Researcher: How does a small helical binder grip a surface where leucines lie among arginines and glutamates, covering the greasy patch while accommodating the charges? The target is a bacterial protein-tyrosine-phosphatase.

Target sequence: MTDQPINILFLCTHNSARSILAEALLNHLGQARFKGFSAGSSPRENQQPNPMALQVLAMAGIATDGLRSKSWDVFGTADAPRMDLVITVCDNAAGEVCPFWPGQPATAHWGYPDPSEVQGTPAQQLEAFRQTLHAMRRRLELLANLPLAGLDKLRLQTRARELAATTSTEEAQ

The starting 82-residue minibinder: GVDYKKIFKEFKSMSKEEKYDFLNEKSDEMIKKLKKAKDKEEKKELFKYLMVLDQMSSNPLLLEERPEYYEELPEKYDDIFQ

In silico complex, binder last:
């Protein structure tokens, strides 16, 4: 019986914006094949999902019930569900250090700019969240629509890495 | 087929705001079509277009520095449907 969902954990530092968006998106579009989770390496005290993240999800018709910020420690316990993929969503290109979870190595790195760090008016900040949502949706739709017939979990892990890993000049050589 | 060379040339000439609008509008169009598609060949072509859009948004420096590499992207992803 291989009809259990594929569990994907999205990690960032605070679990307030990017990883929240990714969890909600995957659960919205994953068609019972995927189950999304999120966590942070160091959530702030009393960390909650960013209100603008919740707002852009709601505007897109994506459920926000049950989204909460939490430490990745909750996924390191014996009772925690096992993750098939672990994806970091921090932005190495902007100098952000991606967290290294001791519980399980990351399968892939899908870097996104942190929309909560955008300087500007509230409208400009909200637009940054909307752009991040769109960017994440493009990649998550690709993941969710991979031709899974004949694929095993190792090939899925490889494809998830490949979706992010295009395109250094070195890789093109 | 989709003329990816023309799309890349037009995209490079766009302003930053125009690039965001193009990517968002085309991605939404492709996603809606992919959800409705029944034909395997149509799904394959929509998937490939979405993969190209994803790469255009995530690696703008490569597009600027190595545009010839982007011309090969759709064929790089053909084997996903082998």
């Amino acid at each position: 019986m291989t009809d259990q969902p594929i569990n994907i954990l999205f990690l960032c530092t605070h679990n307030s914006a990017r990883s929240i968006l990714a969890e909600a998106l995957l659960n919205h579009l994953g068609q019972a094949r995927f189950k999304g989770f999120s966590a942070g390496s160091s959530p702030r005290e009393n960390q909650q999902p960013n209100p603008m993240a919740l707002q852009v999800l709601a505007m897109a018709g994506i459920a926000t019930d049950g989204l909460r910020s939490k430490s990745w420690d909750v996924f390191g316990t014996a009772d925690a569900p096992r993750m098939d993929l672990v994806i970091t969503v921090c932005d190495n290109a902007a100098g952000e250090v991606c967290p290294f979870w001791p519980g399980q190595p990351a399968t892939a790195h899908w870097g996104y700019p942190d929309p909560s760090e955008v300087q500007g008016t509230p409208a400009q900040q909200l637009e940054a969240f909307r752009q991040t949502l769109h960017a994440m949706r493009r990649r998550l739709e690709l993941l969710a629509n991979l031709p899974l017939a004949g694929l095993d979990k190792l090939r899925l892990q490889t494809r998830a890495r490949e979706l992010a890993a295009t395109t250094s000049t070195e890789e093109a050589q | 087929g989709v003329d990816y060379k023309k799309i890349f040339k037009e995209f490079k000439s766009m302003s930053k705001e125009e690039k965001y609008d193009f990517l968002n509008e085309k991605s939404d169009e492709m996603i809606k079509k992919l959800k409705k598609a029944k034909d395997k060949e149509e799904k394959k072509e929509l998937f490939k277009y979405l993969m190209v859009l994803d790469q255009m948004s995530s690696n703008p420096l490569l597009l600027e520095e190595r545009p010839e590499y982007y011309e090969e992207l759709p064929e790089k992803y053909d084997d996903i449907f082998q």

Modeller: Every structure and outcome here reflects how a prediction model sees the interface, and none is a laboratory measurement. The binder's second and third helices lie against the target helix bearing Arg138, Arg139 and Leu142. Each mutant is compared with the incumbent, the best design so far.

Researcher: Take tryptophan in place of binder Leu23, which grazes target Arg138, with serine in place of Phe47, which rests against target Leu142, Asn145 and Leu146.

Modeller: The pair is predicted to weaken binding severely, and no reliable pose emerges. Serine probably leaves the leucines uncovered, and tryptophan may crowd the interface, but their effects cannot be separated.

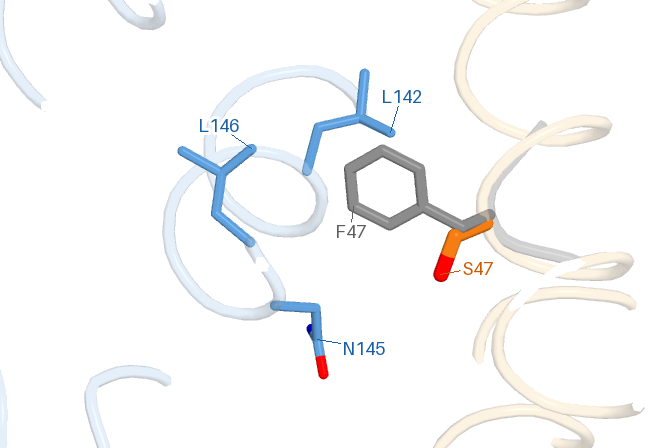
Serine in place of Phe47, overlaid on the earlier pose near target Leu142, Asn145 and Leu146, with the old side chain gray, the new orange and target residues blue. These views use one predicted model apiece and draw its polar contacts as dashes; some don't hold up in repeat predictions, and the text doesn't count them.

Researcher: What about aspartate in place of Asn59, a binder loop residue that hydrogen-bonds to the backbone of target Thr166?

Modeller: Predicted binding is essentially unchanged, so the starting design stays. Aspartate loses that bond and only brushes target Ala165, suggesting the bond contributes little.

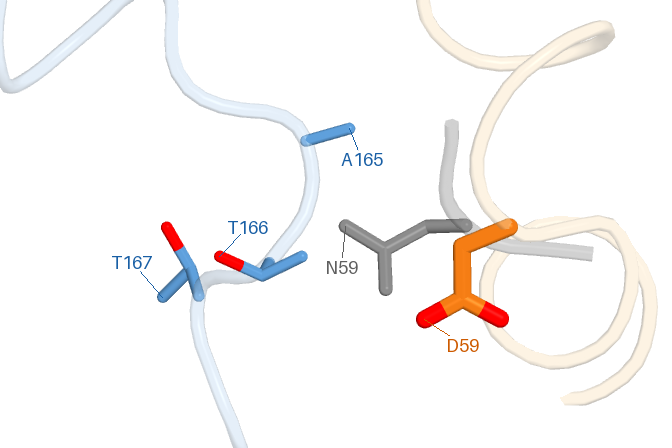
Aspartate in place of Asn59, near target Ala165, Thr166 and Thr167.

Researcher: Binder Lys35 forms a salt bridge with target Glu141 and sits near target Arg137. What does asparagine in its place do?

Modeller: It is predicted to strengthen binding, and this mutant becomes the incumbent. Asn35 hydrogen-bonds to target Glu141 and Asn145. A neutral amide likely keeps a polar link to the glutamate while escaping repulsion from the arginine.

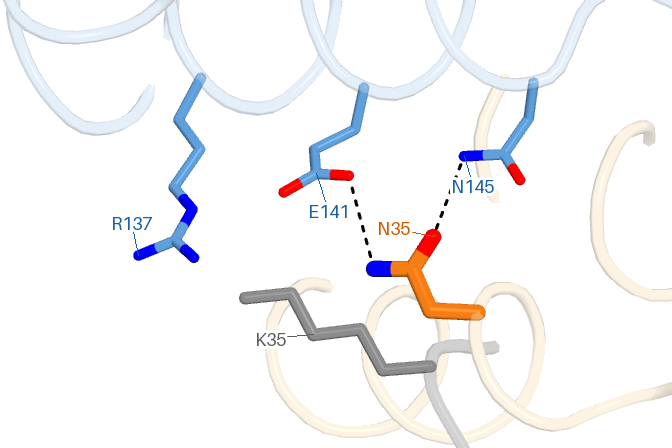
Asparagine in place of Lys35, with target Arg137, Glu141 and Asn145.

Researcher: And proline in place of binder Phe81, which leans on target Pro147?

Modeller: The mutant is expected to bind about as well, and is not kept. Proline only skims target Asn145, while small contacts appear elsewhere, including binder Tyr77 bonding to the backbone of target Glu162. The aromatic ring seems dispensable.

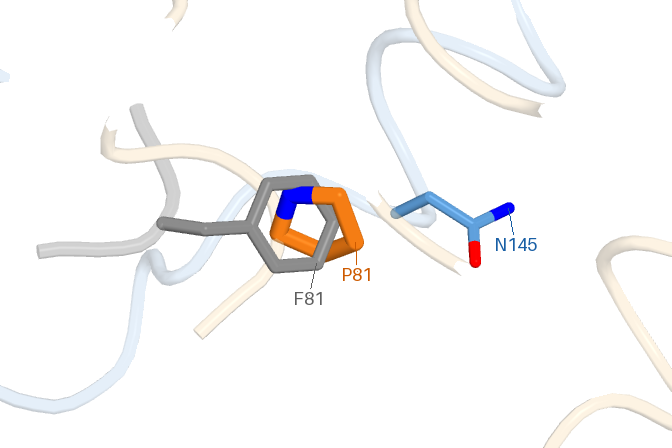
Proline in place of Phe81 near target Asn145, with the old binder overlaid on the new pose.

Researcher: Consider lysine in place of Ile31 and tyrosine in place of Leu34. These binder residues lie against target Glu141 and Asn145, respectively.

Modeller: Together they are predicted to impair binding greatly, leaving no dependable pose. Lysine could bring positive charge close to the target's arginines, and tyrosine may be too bulky. Either could be responsible.

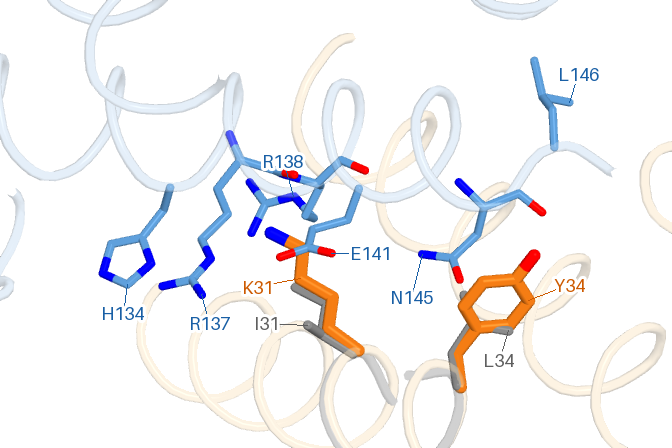
Lysine in place of Ile31 and tyrosine in place of Leu34, overlaid on the earlier pose near target Arg137, Glu141 and Asn145.

Researcher: Suppose the binder has aspartate in place of Ser27, which sits against target Arg138, and arginine in place of Phe81, the Pro147 contact.

Modeller: Expect a far weaker binder, with no credible predicted pose. Aspartate beside arginine sounds attractive, but a carboxylate in a tight space may lose its water without finding good salt-bridge geometry. The new arginine could also be the cause.

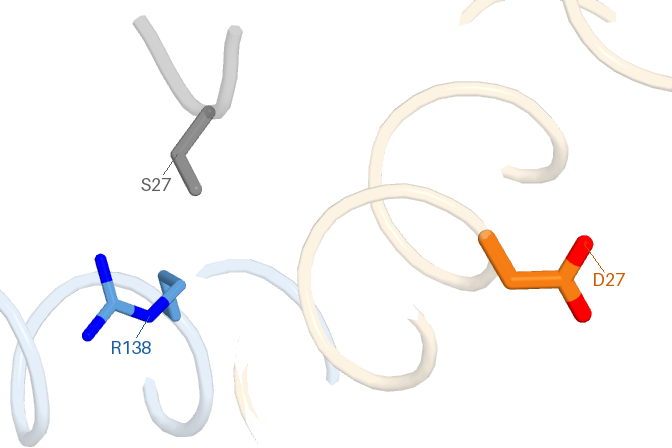
Aspartate in place of Ser27, overlaid on the earlier pose beside target Arg138.

Researcher: How about isoleucine in place of binder Arg66, a loop residue in marginal contact with target Glu171?

Modeller: Predicted binding holds level, and the incumbent stands. Isoleucine finds no lasting target contact, so the fleeting charge pairing probably counts for little.

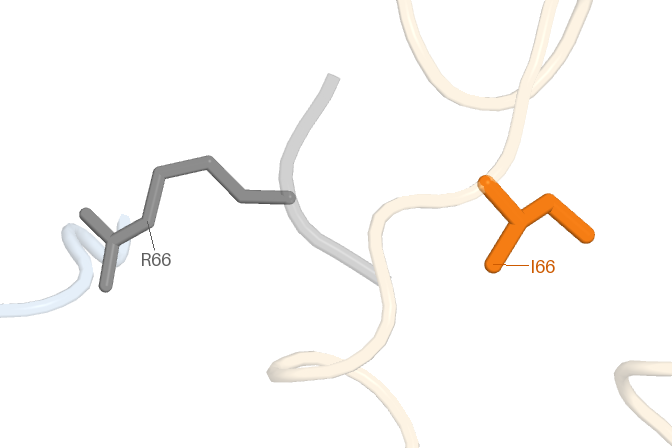
Isoleucine in place of Arg66, with the old binder overlaid on the new pose and no target residue close enough to draw.

Researcher: Binder Asp54 makes a salt bridge with target Arg139 and touches Leu142. What follows from tryptophan in its place, plus asparagine in place of Phe81, which meets target Pro147?

Modeller: This combination is predicted to weaken binding drastically, and the complex cannot be placed with confidence. Since proline is tolerated at 81, I suspect the lost salt bridge and added bulk at 54, though neither mutation appears alone.

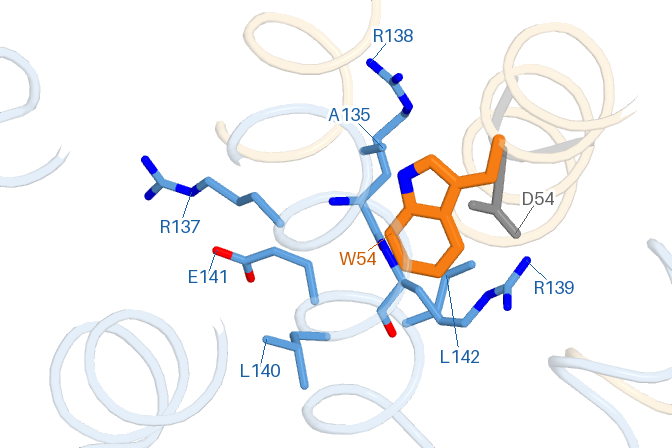
Tryptophan in place of Asp54, overlaid on the earlier pose near target Arg138, Arg139 and Leu142.

Researcher: Next is phenylalanine in place of binder Met51, which contacts target Leu142 and Leu163, with lysine in place of Glu75, which has no regular target partner.

Modeller: The mutant is expected to be a stronger binder, and both mutations carry forward. Phe51 meets the same leucines and Lys75 stays clear of the target. Binder Asp54 now also nestles against Arg139, and Ile80 against Pro147. A rigid ring may cover the leucines better than flexible methionine, although the charge reversal could contribute.

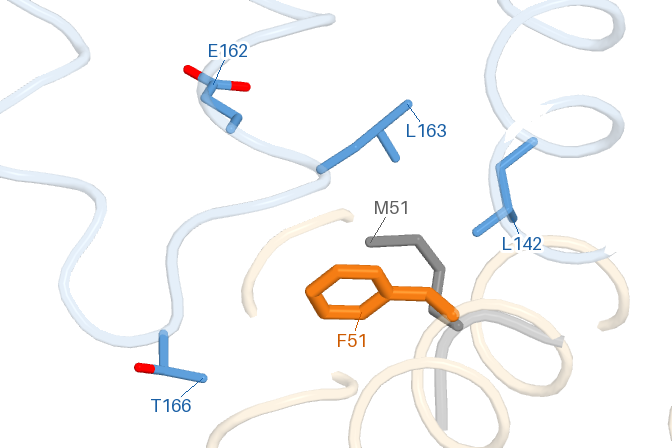
Phenylalanine in place of Met51, with target Leu142, Glu162, Leu163 and Thr166.

Researcher: Then take tyrosine in place of that Phe51, on the same leucines, and asparagine in place of binder Gln55, which hydrogen-bonds to the backbone of target Leu163.

Modeller: There is no appreciable change in predicted binding, so neither is adopted. Tyrosine keeps both leucine contacts, while the shorter asparagine loses the bond and just reaches target Ala165. Both seem tolerated, unless their effects cancel.

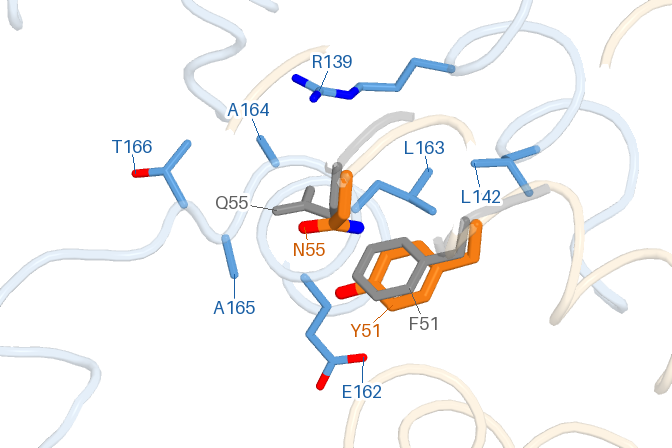
Tyrosine in place of Phe51 and asparagine in place of Gln55, near target Leu142, Leu163 and Ala165.

Researcher: Binder Leu53 makes only glancing contact with target Arg138. What about lysine in its place?

Modeller: Lysine is predicted to impair binding. It holds no target contact, and despite new contacts toward the target's tail, binder Ser27 loses Arg138 while Leu50 loses both Arg138 and Leu142. Positive charge near that arginine may unsettle the central packing.

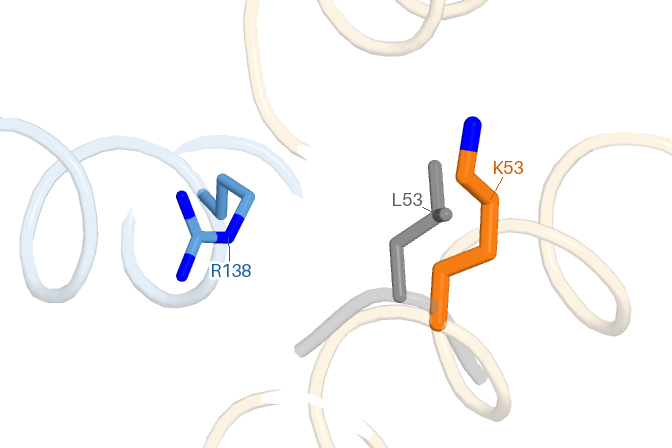
Lysine in place of Leu53, near target Arg138.

Researcher: Now the binder gets alanine in place of Ser13, which has no stable target contact, and glycine in place of Ser57, which hydrogen-bonds to target Arg138.

Modeller: These are predicted to improve binding, giving a new incumbent. Ala13 remains off the interface and Gly57 hardly meets Arg138, so the contacts do not explain the gain. Alanine may stabilize the first helix, or glycine may give the arginine room.

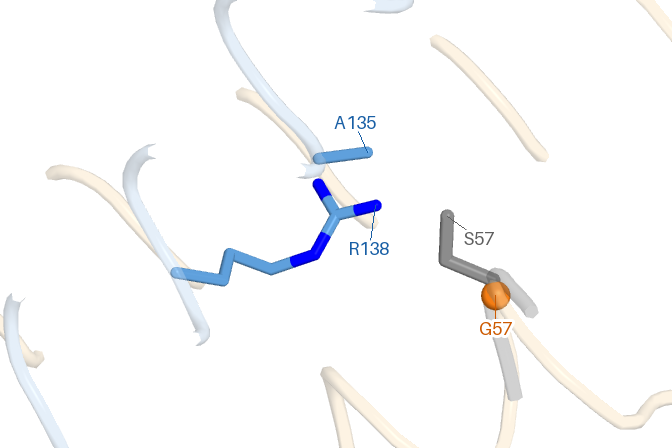
Glycine in place of Ser57, near target Ala135 and Arg138.

Researcher: What happens with arginine in place of binder Leu50, which fits against target Arg138 and Leu142?

Modeller: This mutation alone is predicted to weaken binding sharply, with no trustworthy pose. Leucine presumably suits both the target leucine and the hydrocarbon stem of Arg138, whereas arginine would bury a positive charge beside another.

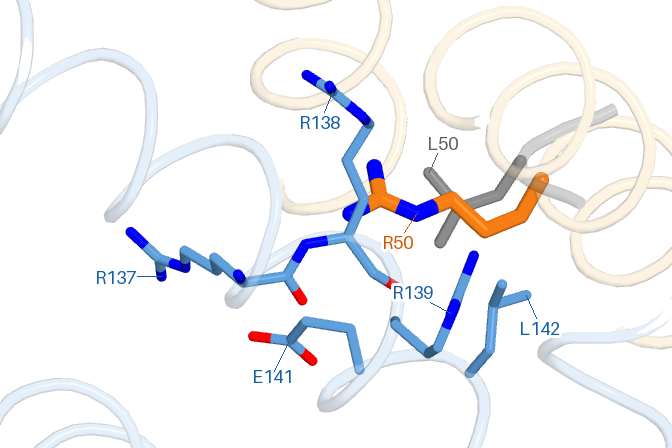
Arginine in place of Leu50, overlaid on the earlier pose near target Arg138, Arg139 and Leu142.

Researcher: And tyrosine in place of that same Leu50, along with histidine in place of binder Leu34, which contacts target Asn145?

Modeller: That mutant is expected to be a weaker binder. Tyr50 reaches target Arg138, Glu141 and Leu142, but His34 disengages and the pose shifts. Binder Asn35 loses its hydrogen bonds and Phe47 slips off Leu146. The larger ring may displace the helices, though histidine could share the blame.

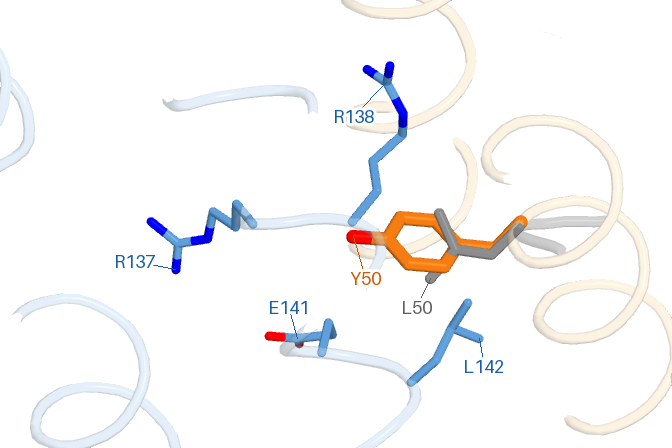
Tyrosine in place of Leu50, with target Arg137, Arg138, Glu141 and Leu142.

Researcher: Consider isoleucine in place of binder Leu73, which lightly touches target Thr166.

Modeller: Binding is predicted to weaken. Isoleucine makes no persistent target contact, and binder Lys76 loses its hydrogen bonds to the backbone of target Glu162 and Ala165. Branching nearer the main chain may disturb the helix that positions this lysine.

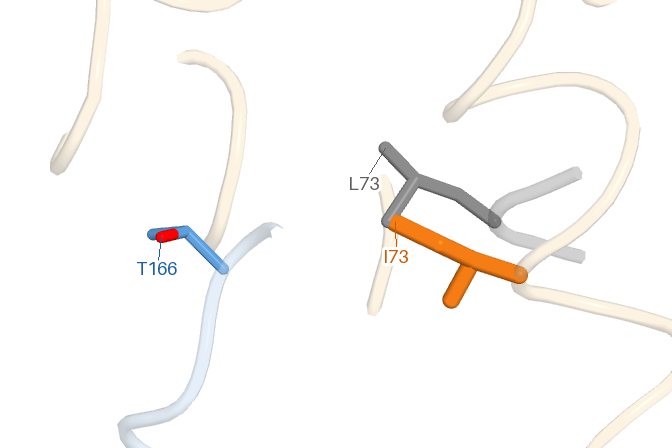
Isoleucine in place of Leu73, near target Thr166.

Researcher: In the incumbent, binder Phe81 only brushes target Asn145 and Pro147. What does tyrosine in its place do?

Modeller: The added hydroxyl is predicted to impair binding. Tyr81 bonds to the backbone of Asn145 and settles on Pro147, and binder Gln55 and Asn59 gain backbone bonds. However, Asp54 loses target Leu142 and Lys76 lets go of Glu162. Anchoring the binder's tail may pull it away from more useful contacts.

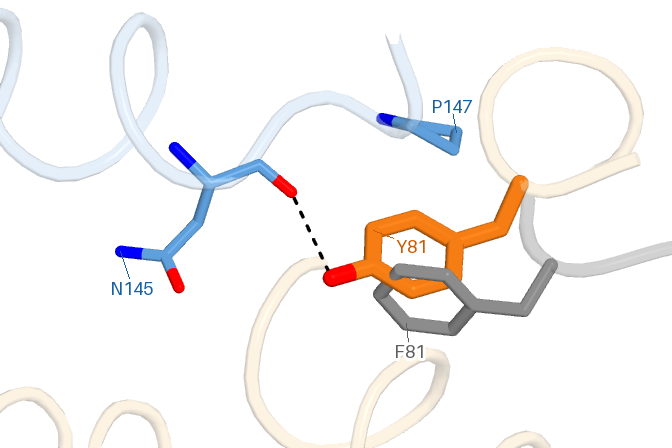
Tyrosine in place of Phe81, with target Asn145 and Pro147.

Researcher: What about lysine in place of binder Leu50, against target Arg138 and Leu142, with valine in place of Ser58, which hydrogen-bonds to target Arg139?

Modeller: The mutant is expected to be a much weaker binder and yields no convincing pose. Lysine probably poses the same buried-charge problem as arginine at 50, and valine cannot supply serine's hydrogen bond. Their shares are unknown.

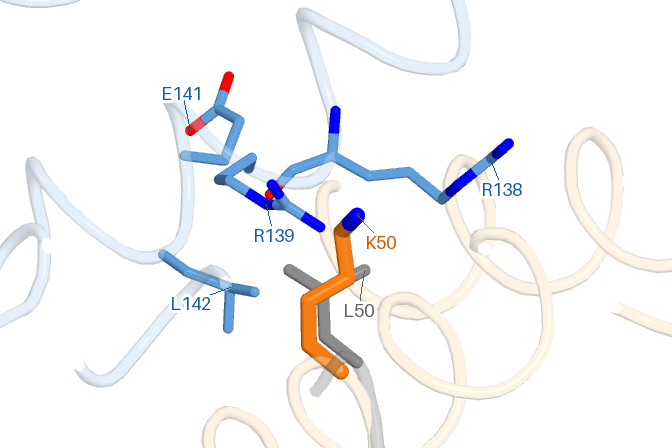
Lysine in place of Leu50, overlaid on the earlier pose near target Arg138, Arg139, Glu141 and Leu142.

Researcher: Which design comes out best overall?

Modeller: The one carrying Ala13, Asn35, Phe51, Gly57 and Lys75. It has a confidently modelled interface and is predicted to bind far more strongly than the start.

Its sequence: GVDYKKIFKEFKAMSKEEKYDFLNEKSDEMIKKLNKAKDKEEKKELFKYLFVLDQMGSNPLLLEERPEYYEELPKKYDDIFQ

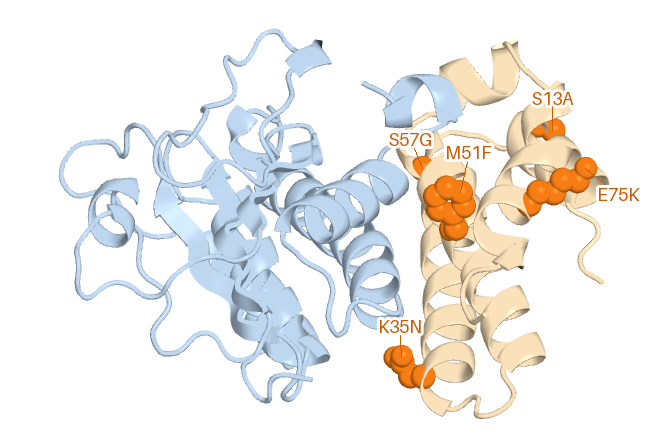
The final complex, with the target pale blue, the binder pale orange and side chains that differ from the start as orange spheres.

Researcher: So what does this target want from a binder?

Modeller: The predictions favor hydrophobic cover around target Leu142, from leucine at binder position 50, phenylalanine at 47 and an aromatic ring at 51, though the evidence for 47 and 51 comes from paired mutations. Around that core, they favor neutral asparagine at 35 for target Glu141 and Asn145. The best design also keeps binder Asp54 and Ser58 facing target Arg139, Asn24 bonded to Gln131 and Arg138, a small Ser27, and aliphatic Ile31 and Leu34. Binder Leu73 seems to help Lys76 reach the target backbone, while positions 59 and 66 look more forgiving.

They disfavor positive charge at binder positions 35, 50 and 53, near the target's arginines, and possibly extra bulk at 34, 50 and 54. A new hydrogen bond at the edge, as with Tyr81, may not repay the contacts it costs elsewhere.